The target was an MmcQ/YjbR family DNA-binding protein: MATWDDVRRIAAALPEVTEHASYDGRPVWRVKDKAFAWDRPLRQADLAALGRTAPDGPVLAARVPDLGAKEALLADDPTVYFTTPHFDGFPAVLVRLDGVTTDDLQELLTEAWLCRAPKRLANQYEADH

The starting binder was a nanobody, numbered sequentially along its chain: QVQLVESGGGLVQAGDSLTLSCAASGRTFSIKVMGWFRQHPGKEREFVASIFRDDGDTYYADSVKGRFTISRDDVKNMVYLQMNSLKPEDTAVYYCAAFEHEEDYYGGGGYAYWGQGTQVTVSS

Predicted complex (target, then binder):
């Protein structure tokens, strides 16, 4: 099961990633000042919308390339990937961190980074990997 | 597309209170987070307080917790900053900010809407 240390390790291995404290003191990962993943605990509106299905563990938010990719993840593993009305129409997914494998987390964070990184940097990364 | 206008700044003495107002106009339905930032002379803009539209949750910089209160009036499209127990260190230009997506709130702030700012000066 993945931890915040796994998130930090994977993010730090990606080019030009920096970790910042958000305004509530929680980590945000940016590439060139664009956030691609962040520690995102559920807020009251999220809890109200999810009801009894709301997870009570750590939650990671991550960008995805588009709404199709979002729908694919949500359908593929709904015990791990979820969303709330706050994120409707927005290409980001919420992740139960204690439910995702480190291999899947690495793929997720790499894809999130790729869709937010400048094109030249993303192209160079894909050419090298 | 969204315009923000701050008001209520001025010169006060240490220990005084002030209320800042931010009037939002335009396509405000898309705004998810509003907040207050401030810029001390010669320094970068820093976070003061924020309020989320969907649930009213608020966040504060450690330096202002217990002294400042952010609030909003959805009918008037207003956001307020009540500043109590003001200190000389609070002297700054205060900016209202609006964020359409929370990733912009968590990002470097480059895609936020900003007001022109209002000066607050606290004399000792």
């Amino acid at each position: 099961m993945a931890t915040w240390d796994d998130v930090r390790r994977i993010a730090a291995a990606l080019p030009e990633v920096t970790e910042h404290a958000s305004y509530d003191g929680r980590p945000v990962w940016r590439v060139k000042d664009k956030a691609f993943a962040w520690d995102r605990p559920l807020r009251q509106a999220d809890l109200a919308a999810l009801g009894r299905t709301a997870p009570d563990g750590p939650v990671l938010a991550a960008r995805v390339p588009d709404l199709g990719a979002k729908e694919a993840l949500l359908a593929d593993d709904p015990t791990v990937y979820f969303t709330t009305p706050h994120f409707d129409g927005f290409p980001a997914v919420l992740v139960r961190l204690d439910g995702v494998t480190t291999d899947d987390l690495q793929e997720l964070l790499t894809e999130a980074w790729l869709c937010r990184a400048p094109k030249r940097l993303a192209n160079q990364y894909e050419a090298d990997h | 597309q969204v315009q923000l206008v701050e008001s209520g700044g001025g010169l006060v003495q240490a220990g005084d209170s002030l209320t800042l107002s931010c009037a939002a106009s335009g396509r405000t339905f898309s705004i998810k987070v509003m907040g207050w930032f401030r810029q001390h002379p010669g320094k970068e803009r820093e976070f003061v307080a924020s309020i989320f539209r969907d649930d009213g949750d608020t966040y504060y910089a450690d330096s202002v917790k217990g002294r400042f209160t952010i609030s909003r009036d959805d009918v008037k499209n207003m956001v307020y900053l009540q500043m109590n127990s003001l200190k000389p260190e609070d002297t700054a230009v205060y900016y209202c900010a609006a964020f359409e997506h929370e990733e912009d709130y968590y990002g470097g702030g480059g895609y936020a809407y900003w007001g022109q700012g209002t000066q607050v000066t606290v004399s000792s």

All structures and effects on binding below were computational predictions, not measurements.

## Variant 1

Asp55Val and Asp57Lys changed CDR2 residues that touched target Arg43, Asp55 through a salt bridge. Gly107His replaced a CDR3 residue whose backbone hydrogen-bonded to target Arg30. With these changes, binding was predicted to weaken. The binder could not be placed reliably, perhaps because valine and lysine suited a positive arginine poorly.

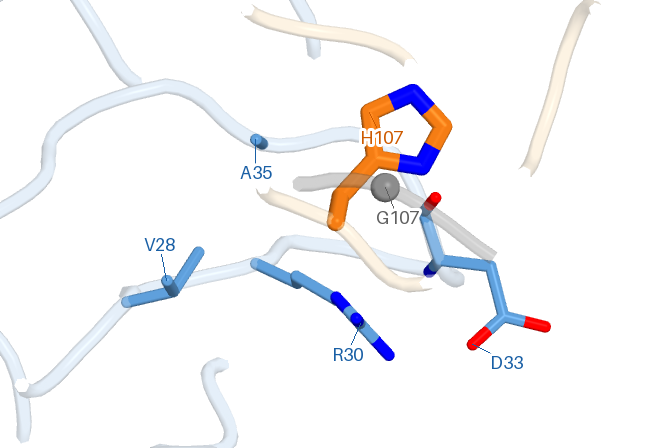
Gly107His overlaid on the parent pose near target Arg30 and Ala35, with old side chains gray, new ones orange and target residues blue. Throughout, dashed lines are the polar contacts of just the one model drawn; some don't hold up in repeat predictions, and the text doesn't count them.

## Variant 2

Gly107Ser, Gly108Thr and Tyr111His all fell in CDR3. The glycine backbones had hydrogen-bonded to target Arg30 and Asp33, respectively, while Tyr111 grazed target Lys34. This variant was judged likely to bind far more avidly and became the parent sequence. Ser107 hydrogen-bonded to the target's Ala35 backbone, Thr108 kept the Asp33 bond and added one to Arg30, and His111 made no lasting contact. Small hydroxyl side chains may have anchored the loop.

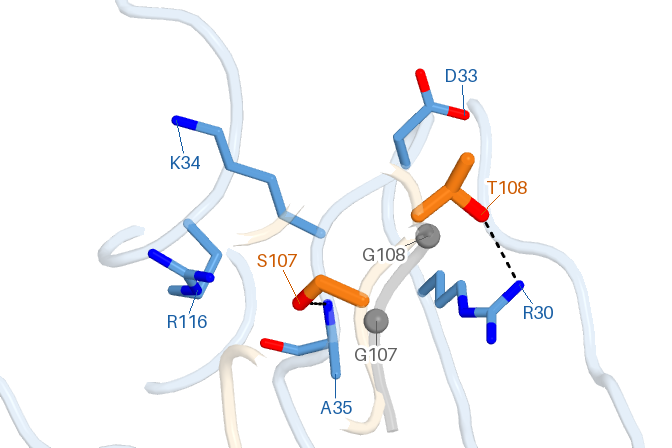
Gly107Ser and Gly108Thr with target Arg30, Asp33 and Ala35.

## Variant 3

Phe52Trp enlarged a CDR2 ring lying against target Arg43, and Thr108Gly removed the threonine bonded to target Arg30. The predicted effect was favorable, and both changes were carried forward. Trp52 reached target His86 as well as Arg43, while Gly108 kept its backbone bond. Binder Asp54 lost contacts with target Arg43 and Ala45 but escaped the like charge of Asp46. The broader ring plausibly helped, and Thr108 appeared dispensable.

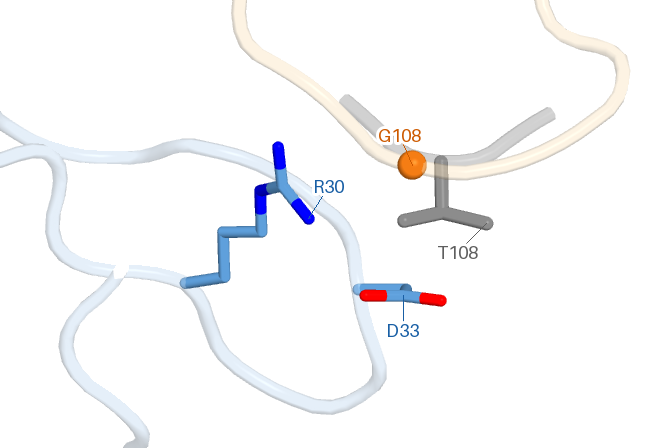
Thr108Gly with target Arg30 and Asp33.

## Variant 4

Asp54Ser, Asp57Thr and His101Ala replaced, respectively, a hydrogen bond partner of target His86, a salt bridge partner of Arg43 and a ring against Phe90. The computed verdict was a greatly impaired binder. It adopted a different pose in which none of the new residues held contact, suggesting that too many anchors had gone at once.

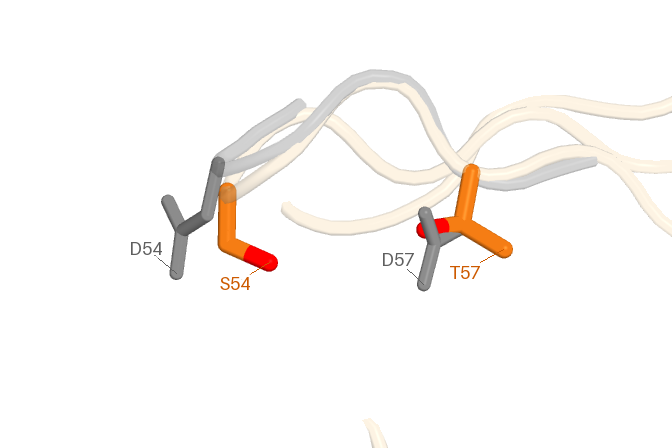
Asp54Ser and Asp57Thr, with the parent overlaid on the new pose and no target residue close enough to draw.

## Variant 5

Asp55Glu lengthened an acid that touched target Arg43 and Ala45. Tyr59Phe removed the hydroxyl from a residue that lay against target Asp24 and hydrogen-bonded to Arg43. Once these were introduced, predicted binding weakened sharply. In a different pose, Glu55 paired with target Lys34, and Phe59 met Phe90 and Pro91. Preserving charge and ring shape was apparently not enough.

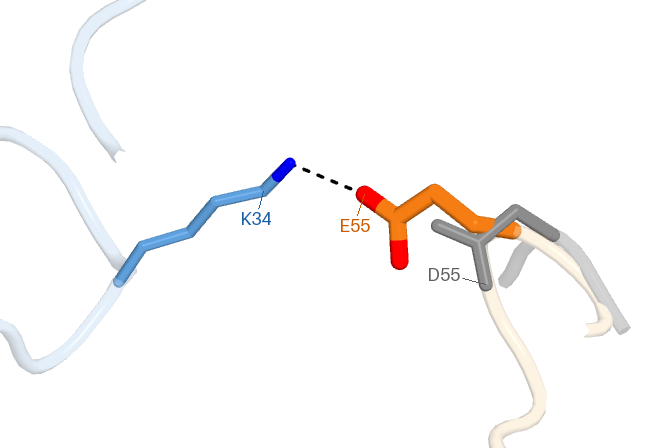
Asp55Glu with target Lys34, the parent overlaid on the new pose.

## Variant 6

Tyr59Ser, His101Thr and Glu102Asp shortened three side chains. Tyr59 had touched target Asp24 and Arg43, His101 had touched Phe90, and Glu102 had reached Trp38, Arg40, His86 and Phe87. The variant was expected to bind more avidly and became the parent sequence.

Ser59 hydrogen-bonded to target Asp24, and Thr101 stayed against Phe90. Asp102 gave up the Arg40 salt bridge but nestled among Trp38, His86 and Phe90, still hydrogen-bonded to His86. Binder Lys32 and Tyr105 gained hydrogen bonds to the target's His86 backbone and Asp24, respectively. Shorter side chains may have allowed a closer fit, though no single change could be credited.

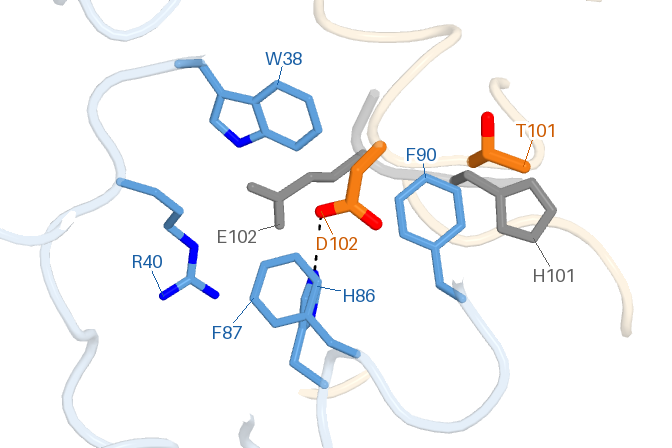
Glu102Asp and His101Thr with target Trp38, His86 and Phe90.

## Variant 7

Trp52Phe and Ser107Gly restored starting residues where tryptophan had spanned target Arg43 and His86 and serine had bonded to Ala35. The prediction was strongly unfavorable. Phe52 touched only Arg43, and Gly107 returned to its backbone bond with target Arg30. This supported the value of Trp52, Ser107 or both.

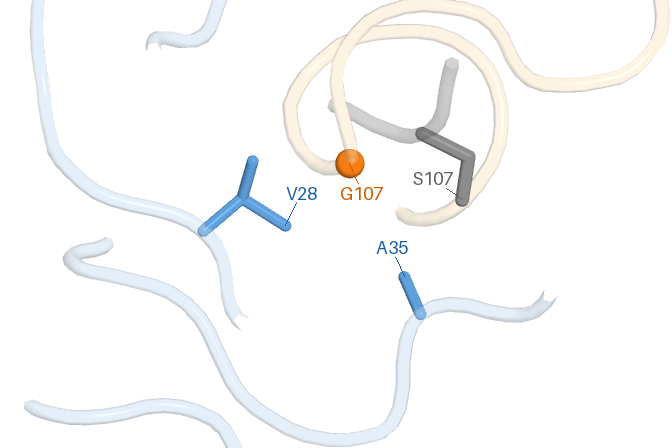
Ser107Gly with target Val28 and Ala35, the parent overlaid on the new pose.

## Variant 8

Phe99Gly and Tyr106Thr removed two CDR3 rings. Phe99 had only brushed target Tyr23, whereas Tyr106 lay against target Ser22, Val28 and Trp38 and hydrogen-bonded to Asp24 and, through its backbone, Arg30. The modelled result was a much poorer binder. No dependable pose emerged, possibly because threonine could not fill the tyrosine's space.

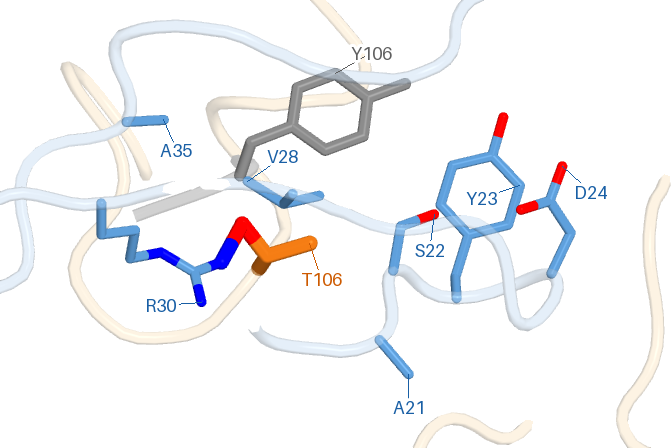
Tyr106Thr with target Ser22, Asp24 and Val28.

## Variant 9

Ser59Pro, Thr101Ser and Ser107Thr altered residues touching target Asp24, Phe90 and Ala35, respectively. With them in place, binding was predicted to fall steeply. The pose shifted, Pro59 and Ser101 lost contact, and Thr107 rested against target Val28, Ala35 and Trp38 without the Ala35 hydrogen bond. Proline lacks a hydroxyl, and the added methyl at 107 may have displaced the loop.

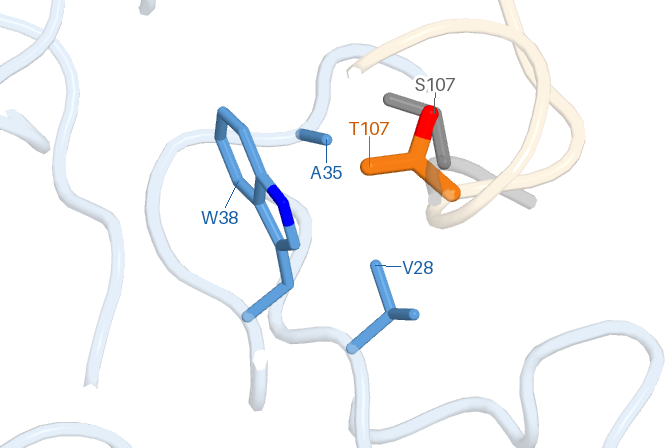
Ser107Thr with target Val28, Ala35 and Trp38, the parent overlaid on the new pose.

## Variant 10

Phe99Gln, Tyr106Gly and Gly108Asn changed the light contact with target Tyr23, the ring against Val28 and Trp38, and the residue backbone-bonded to Asp33. This variant was judged likely to bind far less avidly than the parent sequence. Its placement was uncertain, and losing the well-connected Tyr106 was a plausible cause.

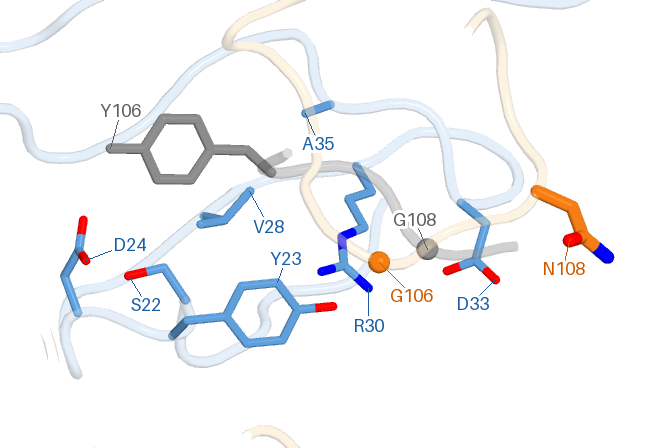
Tyr106Gly and Gly108Asn overlaid on the parent pose near target Val28, Arg30 and Asp33.

## Variant 11

Trp52Phe, Ser59Tyr and Asp102Glu reverted two neighbors of target His86 and, at 59, a partner of Asp24. The computed effect was highly unfavorable. The binder shifted, bringing Phe52 and Tyr59 against target Phe90 and pairing Glu102 with Arg116. The new salt bridge apparently could not make up for the lost contacts.

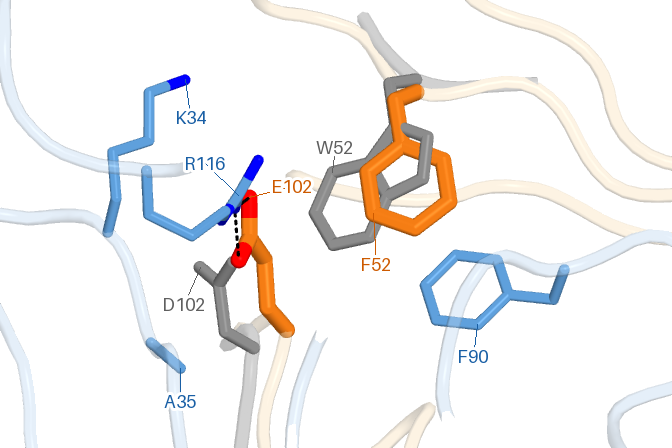
Asp102Glu and Trp52Phe with target Phe90 and Arg116, the parent overlaid on the new pose.

## Variant 12

Asp54Gly and Ser107Lys replaced hydrogen bond partners of target His86 and Ala35, respectively. The predicted verdict was a severely impaired binder. No credible complex was found. Glycine offered no side chain to His86, and lysine may have been too long and too positive near target Arg30 and Lys34.

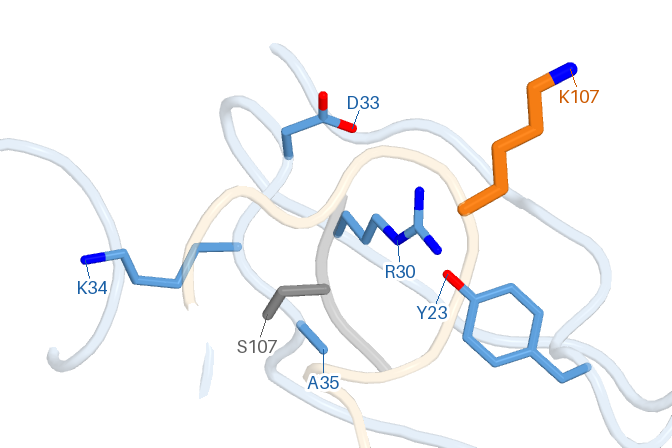
Ser107Lys overlaid on the parent pose near target Arg30, Lys34 and Ala35.

## Variant 13

Tyr105Asn and Tyr106Phe changed two tyrosines hydrogen-bonded to target Asp24, the first also lying against Tyr23. When both were introduced, predicted binding dropped greatly. The pose was unresolved, so the missing ring at 105 and the missing hydroxyl at 106 both remained possible causes.

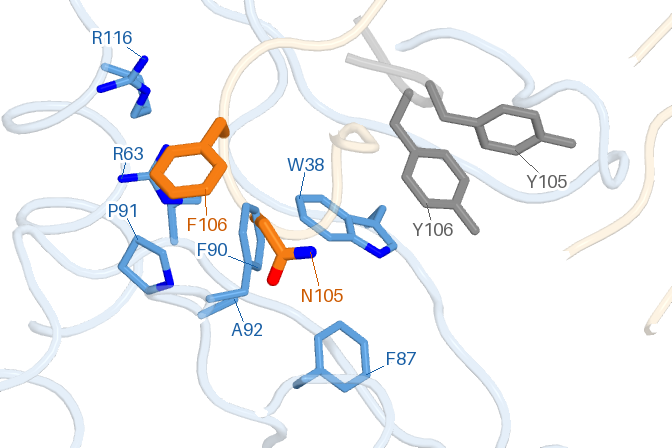
Tyr106Phe and Tyr105Asn overlaid on the parent pose, with target Trp38, Arg63 and Phe90.

## Variant 14

Lys32Thr in CDR1, Trp52Tyr and Asp102Asn each altered a residue touching target His86. The variant was expected to bind much less avidly. It had no trustworthy pose, perhaps because a shorter reach, a smaller ring and a lost charge together loosened the hold on that histidine.

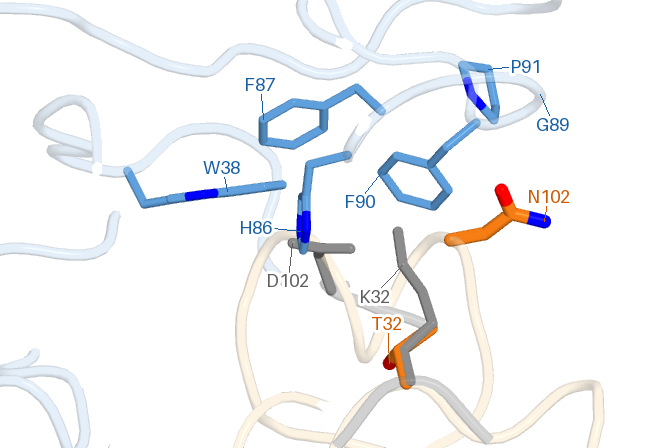
Asp102Asn and Lys32Thr overlaid on the parent pose near target Trp38, His86 and Phe90.

## Variant 15

Asp57Trp, Thr101Ser and Tyr106Asp replaced residues contacting target Arg43, Phe90 and the Val28–Trp38 patch, respectively. The modelled effect was very unfavorable. The binder found no settled position, plausibly because it had lost a salt bridge and put a charge against a largely nonpolar surface.

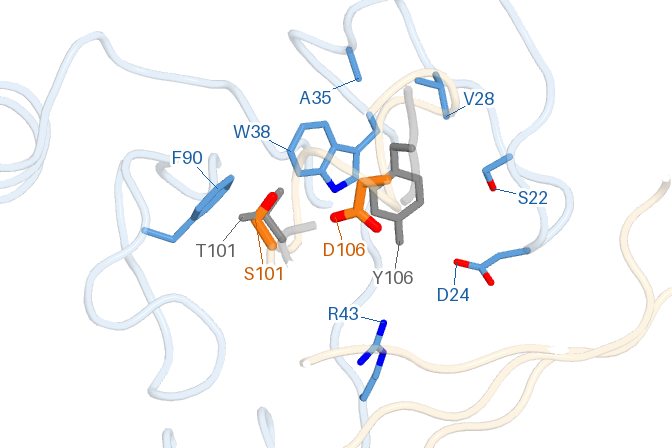
Tyr106Asp and Thr101Ser overlaid on the parent pose near target Val28, Trp38 and Phe90.

## Variant 16

Trp52Ile, Asp55Gln and Asp102Gly changed the ring spanning target Arg43 and His86 and an acid bound to each. The prediction was for a far weaker binder. In a shifted pose, Ile52 touched only Arg43, Gln55 skimmed target Ala45, and Gly102 held no contact. Framework Phe37 and Phe47 also left target Tyr23, suggesting that the disruption spread beyond the loops.

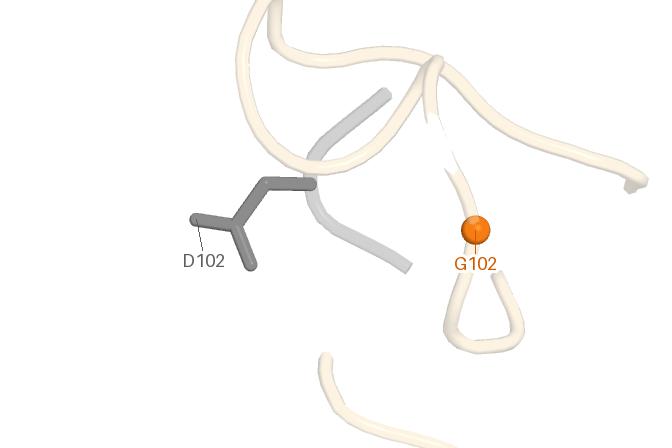
Asp102Gly, with the parent overlaid on the new pose and no target residue close enough to draw.

## Variant 17

Tyr106Asp and Gly108Glu put acids in place of the ring against target Val28 and Trp38 and the glycine bonded to Asp33. With these changes, binding was predicted to weaken greatly. The pose shifted, with Glu108 against target Tyr23 and Asp106 hydrogen-bonded to Trp38 but close to Asp24. Repulsion from that aspartate probably compounded the loss of the ring.

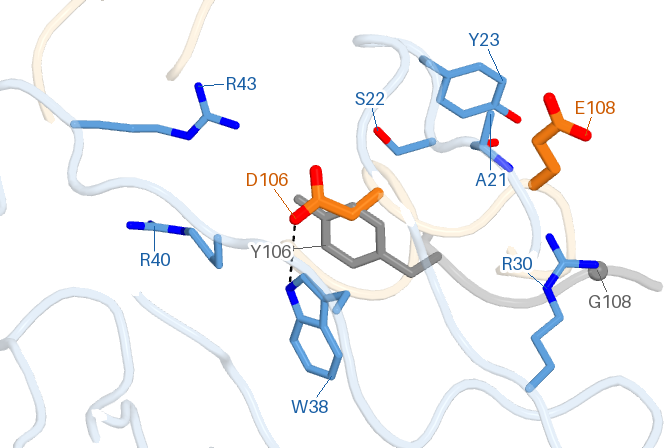
Tyr106Asp and Gly108Glu with target Tyr23, Arg30 and Trp38.

## What the predictions favored

Variant 6 was the best overall, with a confidently modelled interface and far better predicted binding than the start. It carried Phe52Trp, Tyr59Ser, His101Thr, Glu102Asp, Gly107Ser and Tyr111His: QVQLVESGGGLVQAGDSLTLSCAASGRTFSIKVMGWFRQHPGKEREFVASIWRDDGDTSYADSVKGRFTISRDDVKNMVYLQMNSLKPEDTAVYYCAAFETDEDYYSGGGHAYWGQGTQVTVSS

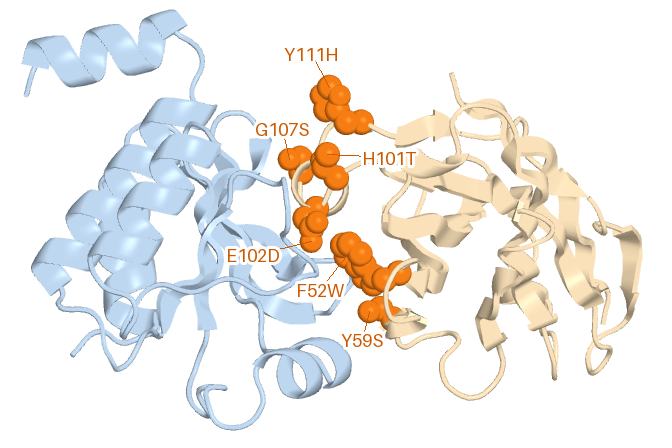
The final complex, with the target pale blue, the binder pale orange and side chains differing from the start as orange spheres.

In CDR2, the predictions favored short acids at 55 and 57 for target Arg43, with a broad Trp52 reaching from Arg43 to His86. Binder Lys32, Asp54 and Asp102 supplied hydrogen bonds to that histidine, Thr101 rested against target Phe90, and Glu103 paired with target Arg63 and Arg116.

The binder's Phe37, Phe47 and Tyr105 covered target Tyr23, and Tyr106 lay against target Val28 and Trp38. Both binder tyrosines and Ser59 hydrogen-bonded to target Asp24. Small residues suited the next stretch of CDR3, with Ser107 bonding to the backbone of target Ala35 and Gly108 to that of Asp33.

Because changes always came in groups, individual roles remained inferences. With that caution, the predictions argued against replacing Tyr106, shrinking Trp52, enlarging Ser107, removing the acids facing target Arg43 and His86, or placing a negative charge beside target Asp24.